# Minibinder variants against a bacterial PhnB-like domain-containing protein

Target sequence: MTIQTTTHLNFRGDARQALEFYQSVFGGHTVINTYADFGMPADVPGSDKVVFGLVAAENGFRVMGYDIPGETEGAIAGGGSTRRENGVTITDQALFVSLGSDTLEELRGYWDALAVDAVIVEPLAASAWSTGFGMLTDRFGVTWSISVTA

Starting minibinder, 72 residues: GLPPEVREILREAFLEEGPDLSPYIRHDLIIEIAATFGLDTEAEMDEFRRIFEEVQEEVREERRAARGEHHQ

This is the structural model for those sequences.
Amino acid sequence: MTIQTTTHLNFRGDARQALEFYQSVFGGHTVINTYADFGMPADVPGSDKVVFGLVAAENGFRVMGYDIPGETEGAIAGGGSTRRENGVTITDQALFVSLGSDTLEELRGYWDALAVDAVIVEPLAASAWSTGFGMLTDRFGVTWSISVTA
Amino acid sequence: GLPPEVREILREAFLEEGPDLSPYIRHDLIIEIAATFGLDTEAEMDEFRRIFEEVQEEVREERRAARGEHHQ
């Protein structure tokens, strides 16, 4: 393997909650470090926010995240929304996180957990090229495109 | 243990930017080191944090000594 990529999510103050949520969905471990953990004085506003965190699971799921300094509102940077209209995705978001799984059963597990307090963009169901496809924007504003890939 | 280059990179950053890094520089430095050296386990990040604090304090002390500050 010559290159690897990892999604780095930029939060506005809720990175800890988001990363703990993703760990609860995908398993594995999370590493969360605050600005204070890396030497920022505890009395400076924002010192308790996340300077660097990650979730890494044996199933291959991996994400990093941090809190943008000075930000206090929840949606990740880039904002926007996504909808489906006449079978077409309409979006002004810069990216989706694409999640593939070998079986619908496994995918349903991740979907059900991610969907709590989410906006459902496309309910998880069979499509013309997949036994399972769905799309949601989770409670932290991350939009997931989820499909059975095998 | 982490590679000795981690200490050297931190030292150069603290000498250039000062030991009290802005949160923006702090994040960038931490991400760069973690990515460069593949640090992603709890144990590795704990050791990185410890080294970070050590080097930060070393540079603070050197700056105090260079200014001629007296200890109580």
């Amino acid at each position: 393997m010559t290159i690897q990529t990892t999604t780095h999510l930029n939060f506005r103050g809720d990175a800890r909650q988001a990363l703990e949520f993703y760990q609860s969905v995908f398993g594995g471990h999370t590493v969360i470090n605050t600005y204070a953990d890396f030497g920022m004085p505890a009395d400076v506003p924002g010192s308790d926010k996340v300077v660097f965190g990650l979730v890494a699971a044996e199933n291959g799921f991996r994400v990093m995240g941090y809190d943008i300094p000075g930000e206090t509102e929840g949606a990740i940077a880039g904002g926007g929304s996504t909808r489906r209209e006449n079978g077409v995705t309409i979006t002004d978001q810069a990216l989706f996180v694409s999640l593939g799984s070998d079986t619908l059963e496994e995918l349903r597990g991740y979907w059900d957990a991610l969907a709590v307090d989410a906006v459902i963009v496309e309910p998880l169901a069979a499509s013309a090229w997949s036994t399972g496809f769905g799309m949601l924007t989770d409670r932290f504003g991350v939009t997931w495109s989820i499909s059975v890939t095998a | 243990g982490l590679p000795p280059e981690v200490r050297e990179i931190l030292r150069e950053a603290f000498l250039e930017e000062g030991p009290d890094l802005s949160p923006y520089i702090r994040h960038d430095l931490i991400i760069e080191i973690a990515a460069t050296f593949g640090l992603d386990t709890e144990a590795e990040m704990d050791e990185f944090r410890r080294i970070f604090e050590e080097v930060q304090e070393e540079v603070r002390e050197e700056r105090r000594a260079a200014r001629g500050e007296h200890h109580q």

The site on the PhnB-like domain-containing protein combined a surface of strand residues (including H8, H29, V31, V51, F52, R62 and Y66) with helical Y35 and D37 and loop residues F38, M40 and P69. The starting binder met it with helix 2, helix 3 and the loop between them. All structures here were computed, so every effect on binding is a prediction rather than a measurement.

Each design added one mutation to the current lead, initially the starting sequence.

## Design 1: R49->L

The R49->L variant was predicted to bind less tightly than the current lead. Binder R49, in helix 3, had rested against target D37 and F38, while the leucine variant could not be placed reliably. Arginine offers a long aliphatic stem and a positive tip, which probably suited neighboring aromatic and acidic residues better than leucine did.

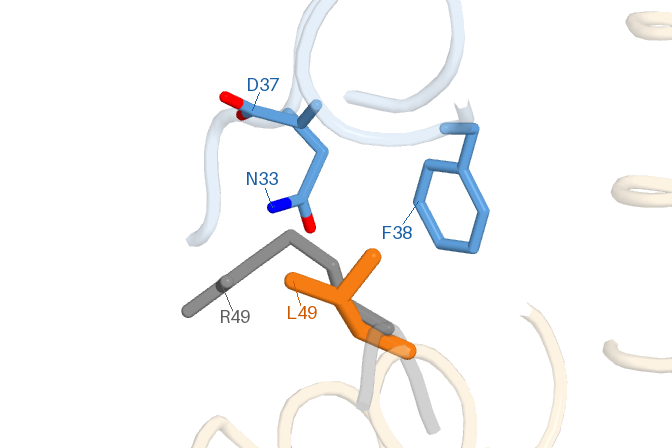
Binder R49->L near target N33, D37 and F38, with the old side chain gray, the new one orange and target residues blue. The close-ups each come from a single predicted structure, whose polar contacts are dashed; the text follows the consensus of the predictions, so the two can differ.

## Design 2: F52->L

For binder F52->L, the computed verdict was a large loss. This helix 3 phenylalanine had packed against target F38, and without it no dependable binding arrangement emerged. Leucine is hydrophobic too, so the size or flat face of the ring likely mattered.

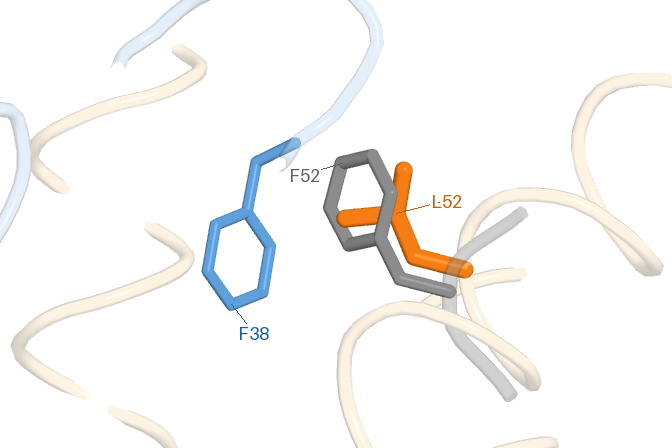
Binder F52->L beside target F38.

## Design 3: H27->F

The predicted effect of H27->F on binding was neutral. Binder H27, in helix 2, had hydrogen-bonded to the backbone of target V51 and leaned on target Y66. Phenylalanine gave up the bond but packed against target H8, V51 and Y66, while binder I31 lost contact with target H8. The added packing may have offset those losses. H27 stayed.

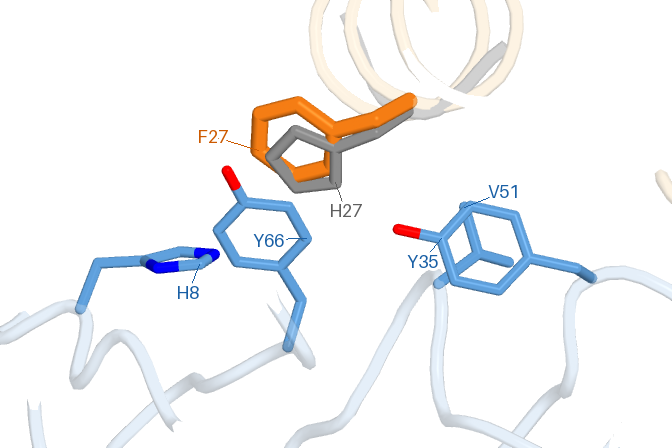
Binder H27->F among target H8, Y35, V51 and Y66.

## Design 4: E42->D

E42->D was expected to leave the binder about as able to bind as before. Binder E42, in helix 3, had only grazed target V31, and aspartate similarly brushed target T30 and V31. Binder D40 also stopped packing against target R62. Shortening the acid apparently created no useful interaction, and the mutation was not kept.

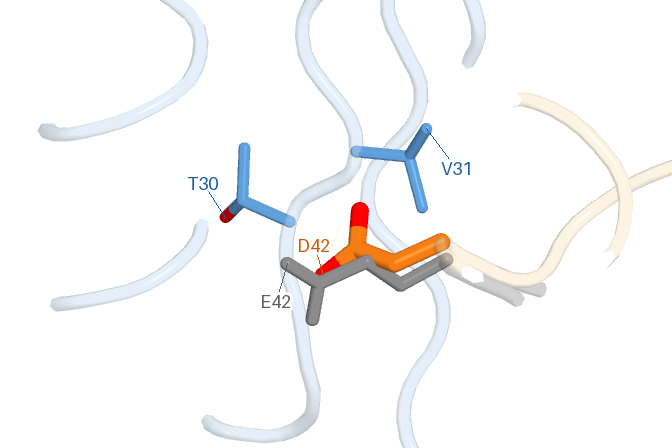
Binder E42->D beside target T30 and V31.

## Design 5: R26->G

R26->G appeared to lower the predicted affinity. Binder R26, in helix 2, had hydrogen-bonded to the backbone of target F38 and lain against target F38 and M40. The glycine variant's placement was uncertain, leaving the cause open. Glycine both removes the side chain and loosens the backbone, so a less stable helix was one plausible explanation.

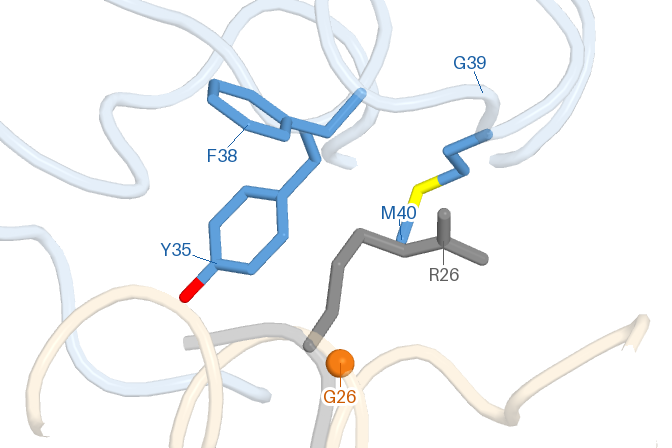
Binder R26->G near target Y35, F38, G39 and M40.

## Design 6: A35->L

The A35->L variant was predicted to bind more tightly than the current lead. Binder A35, in helix 2, had made no consistent contact, whereas leucine reached target M64. Pairing a larger nonpolar side chain with methionine seemingly outweighed two lost packing contacts, binder I30 with target F52 and binder D40 with target R62. This design became the current lead.

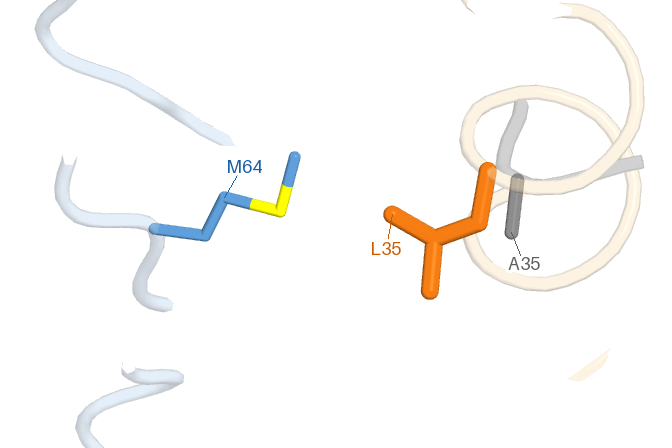
Binder A35->L beside target M64.

## Design 7: M45->K

The computed verdict on M45->K was a large loss. Binder M45, in helix 3, had nestled among target V31, F38 and F52, and the lysine variant gave no trustworthy complex. Lysine is similarly long and flexible, but burying its charge among three hydrophobic residues was probably costly.

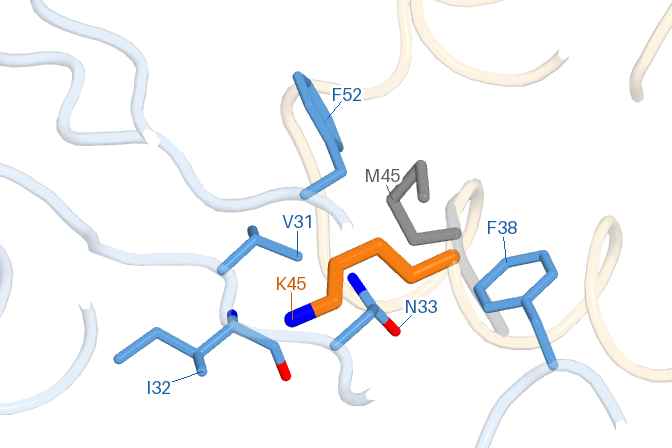
Binder M45->K, laid onto the earlier design's pose, with target V31, I32, N33, F38 and F52.

## Design 8: R26->V

Judged against the current lead, the modelled effect of R26->V was neutral. Valine still touched target F38 but lacked arginine's backbone hydrogen bond and its contact with target M40. Binder I30 regained target F52, while binder D40 lost target L54 and binder M45 lost target F38. Arginine's particular contacts thus looked dispensable, suggesting that glycine had suffered from flexibility or from having no side chain. R26 was retained.

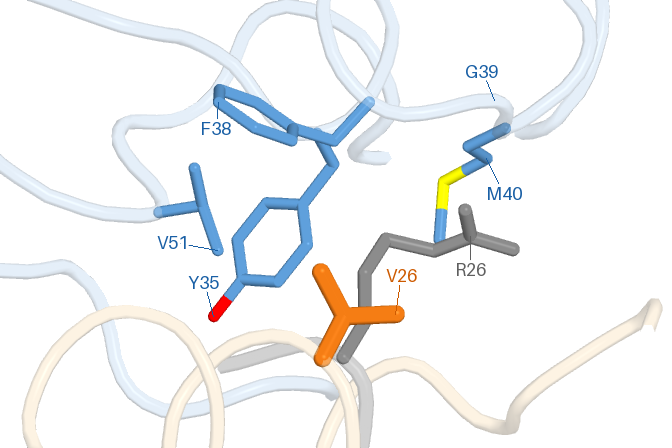
Binder R26->V near target Y35, F38, G39, M40 and V51.

## Design 9: H27->V

H27->V was expected to leave the binder less able to bind. In the current lead, binder H27 packed against target Y66. Valine touched target Y35, V51, Y66 and P69, but binder I31 came away from target F52. Reaching more residues did not help, perhaps because a short, branched side chain fitted beside target Y66 less well than a flat ring.

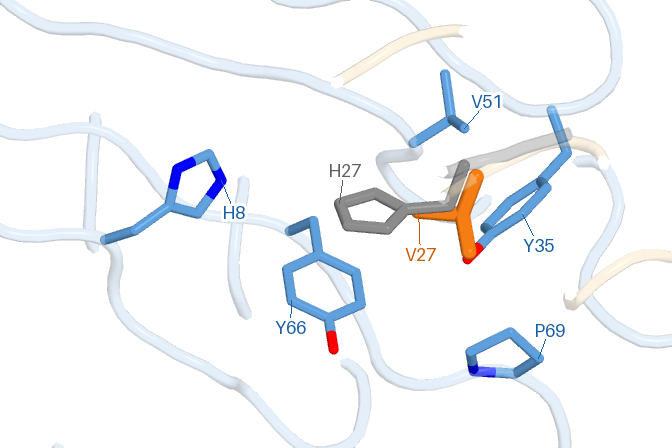
Binder H27->V among target H8, Y35, V51, Y66 and P69.

## Design 10: H27->M

H27->M seemed to leave the computed affinity lower. Methionine kept histidine's contact with target Y66 and added target Y35 and P69. Binder I31 switched from target F52 to Y66, binder P23 lost target Y35, and binder R26 stopped packing against target F38. Of the three replacements, only phenylalanine had matched histidine, which suggested that a ring here helped seat helix 2.

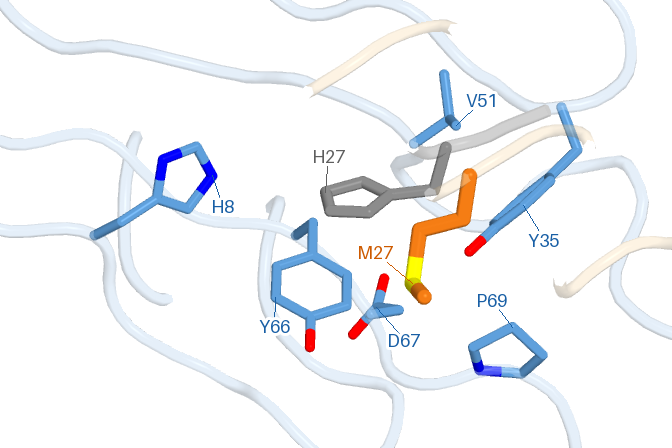
Binder H27->M among target H8, Y35, V51, Y66, D67 and P69.

## Design 11: Q56->L

The Q56->L variant was predicted to bind about as well as the current lead. Binder Q56, in helix 3, had merely skimmed target G39, and leucine found no lasting partner. The position probably lay too far toward the rim for hydrophobicity to pay off, and Q56 stayed.

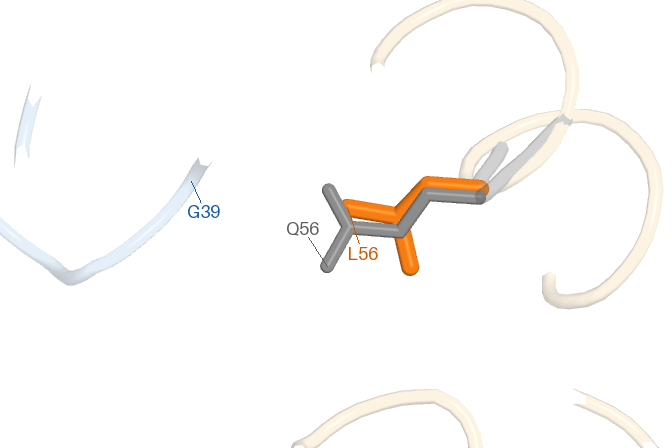
Binder Q56->L near target G39.

## Design 12: R26->T

For R26->T, the computed verdict was neutral. Threonine traded arginine's hydrogen bond and packing for glancing contacts with target F38 and V51, while binder I30 regained target F52. Like valine, it implied that a small side chain could suffice. Neither residue is a strong helix former, so helix stability may not fully explain the glycine result. The current lead was unchanged.

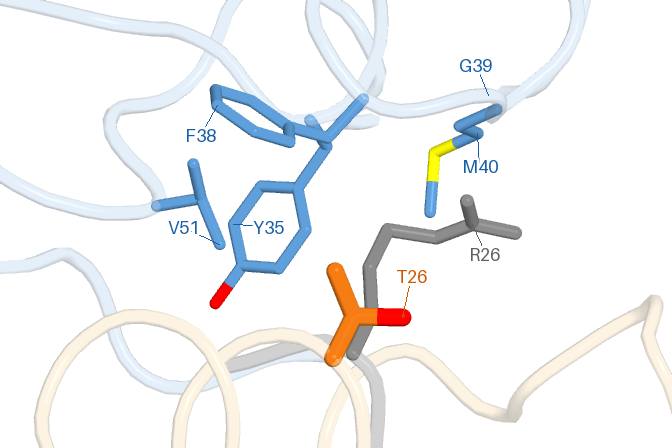
Binder R26->T near target Y35, F38, G39, M40 and V51.

## Design 13: Y24->D

The effect of Y24->D on predicted binding was neutral. Binder Y24, in helix 2, had lain against target P69 and hydrogen-bonded to its backbone, whereas aspartate hardly reached it. Those contacts apparently contributed little overall, since even a short acid could stand in. Y24 was retained.

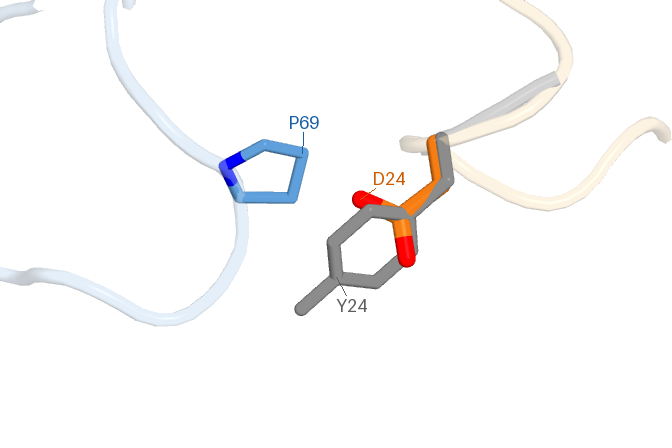
Binder Y24->D beside target P69.

## Design 14: E42->N

E42->N was expected to leave the binder better able to bind. Where glutamate had only grazed target V31, asparagine packed against it and hydrogen-bonded to the backbone of target T30. Binder I30 regained target F52, and binder D40 lost target L54.

Aspartate, of similar length, had been neutral on the starting sequence, so the amide was the likelier cause than shortening alone. Unlike a carboxylate, it can donate a hydrogen bond and approach a strand without burying a charge. N42 joined L35 in the current lead.

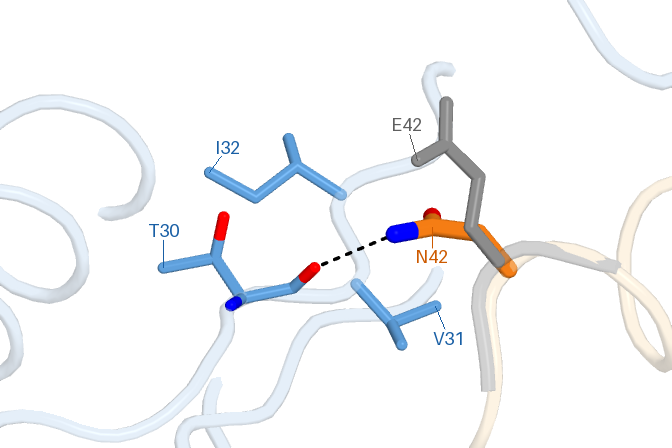
Binder E42->N beside target T30, V31 and I32.

## Design 15: Y24->F

Y24->F appeared to leave the modelled affinity where it was. In the current lead, binder Y24 packed against target P69 without a hydrogen bond, and phenylalanine did the same. Together with the aspartate result, this suggested that neither hydroxyl nor ring was essential. The mutation was not carried forward.

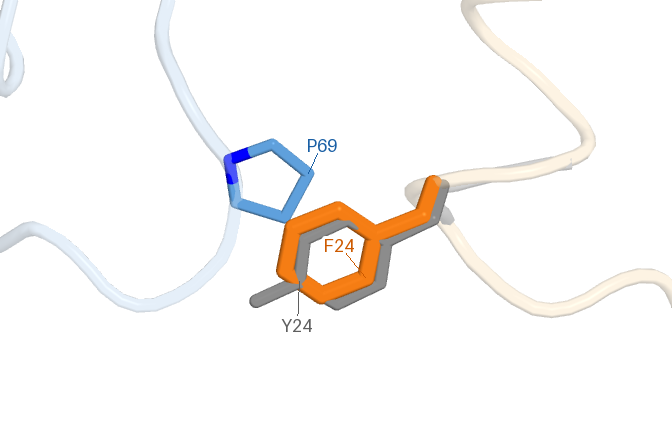
Binder Y24->F beside target P69.

## Design 16: E53->L

The E53->L variant was predicted to bind far more tightly than the current lead. Binder E53, in helix 3, had sat just within reach of target D37. Leucine instead packed against target F38, alongside binder M45, F48, R49 and F52. The mutation plausibly both relieved repulsion between two acids and buried the target's ring more fully, though these effects were not separated. It was kept.

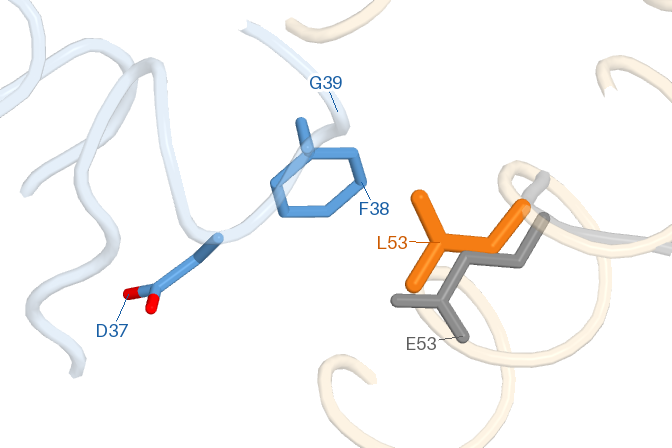
Binder E53->L near target D37, F38 and G39.

## Final design: A35->L/E42->N/E53->L

The best design of the series carried A35->L/E42->N/E53->L. It ranked far above the start in predicted binding, and its interface was modelled with confidence.

Final sequence: GLPPEVREILREAFLEEGPDLSPYIRHDLIIEIALTFGLDTNAEMDEFRRIFLEVQEEVREERRAARGEHHQ

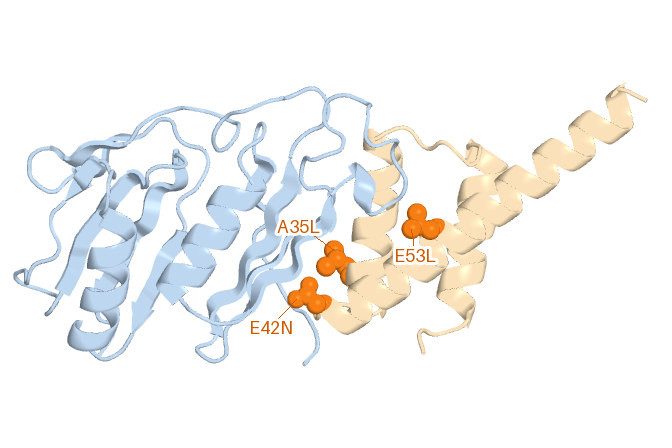
The whole final complex, with the target pale blue, the binder pale orange and the side chains of A35->L/E42->N/E53->L as orange spheres.

## What this target wants from a binder

The predictions favored a hydrophobic enclosure around target F38, with methionine at binder position 45, an aromatic ring at 52 and leucine at 53. Arginine was preferred to leucine at binder 49, beside target D37. Along the strands, they favored leucine at binder 35 to reach target M64, a short amide at binder 42 for the backbone of target T30, and a ring at binder 27 against target Y66.

Binder P23, I30, I31, A34 and F48 supplied further packing, and binder D40 made a salt bridge with target R62 and a backbone hydrogen bond to target H29, but none of these was varied. Binder positions 24 and 56 tolerated the replacements tried, and 26 accepted valine or threonine.

On the binder, the predictions argued against glycine at 26, valine or methionine at 27, an acid at 53 and, especially, lysine at 45 or leucine in place of the ring at 52.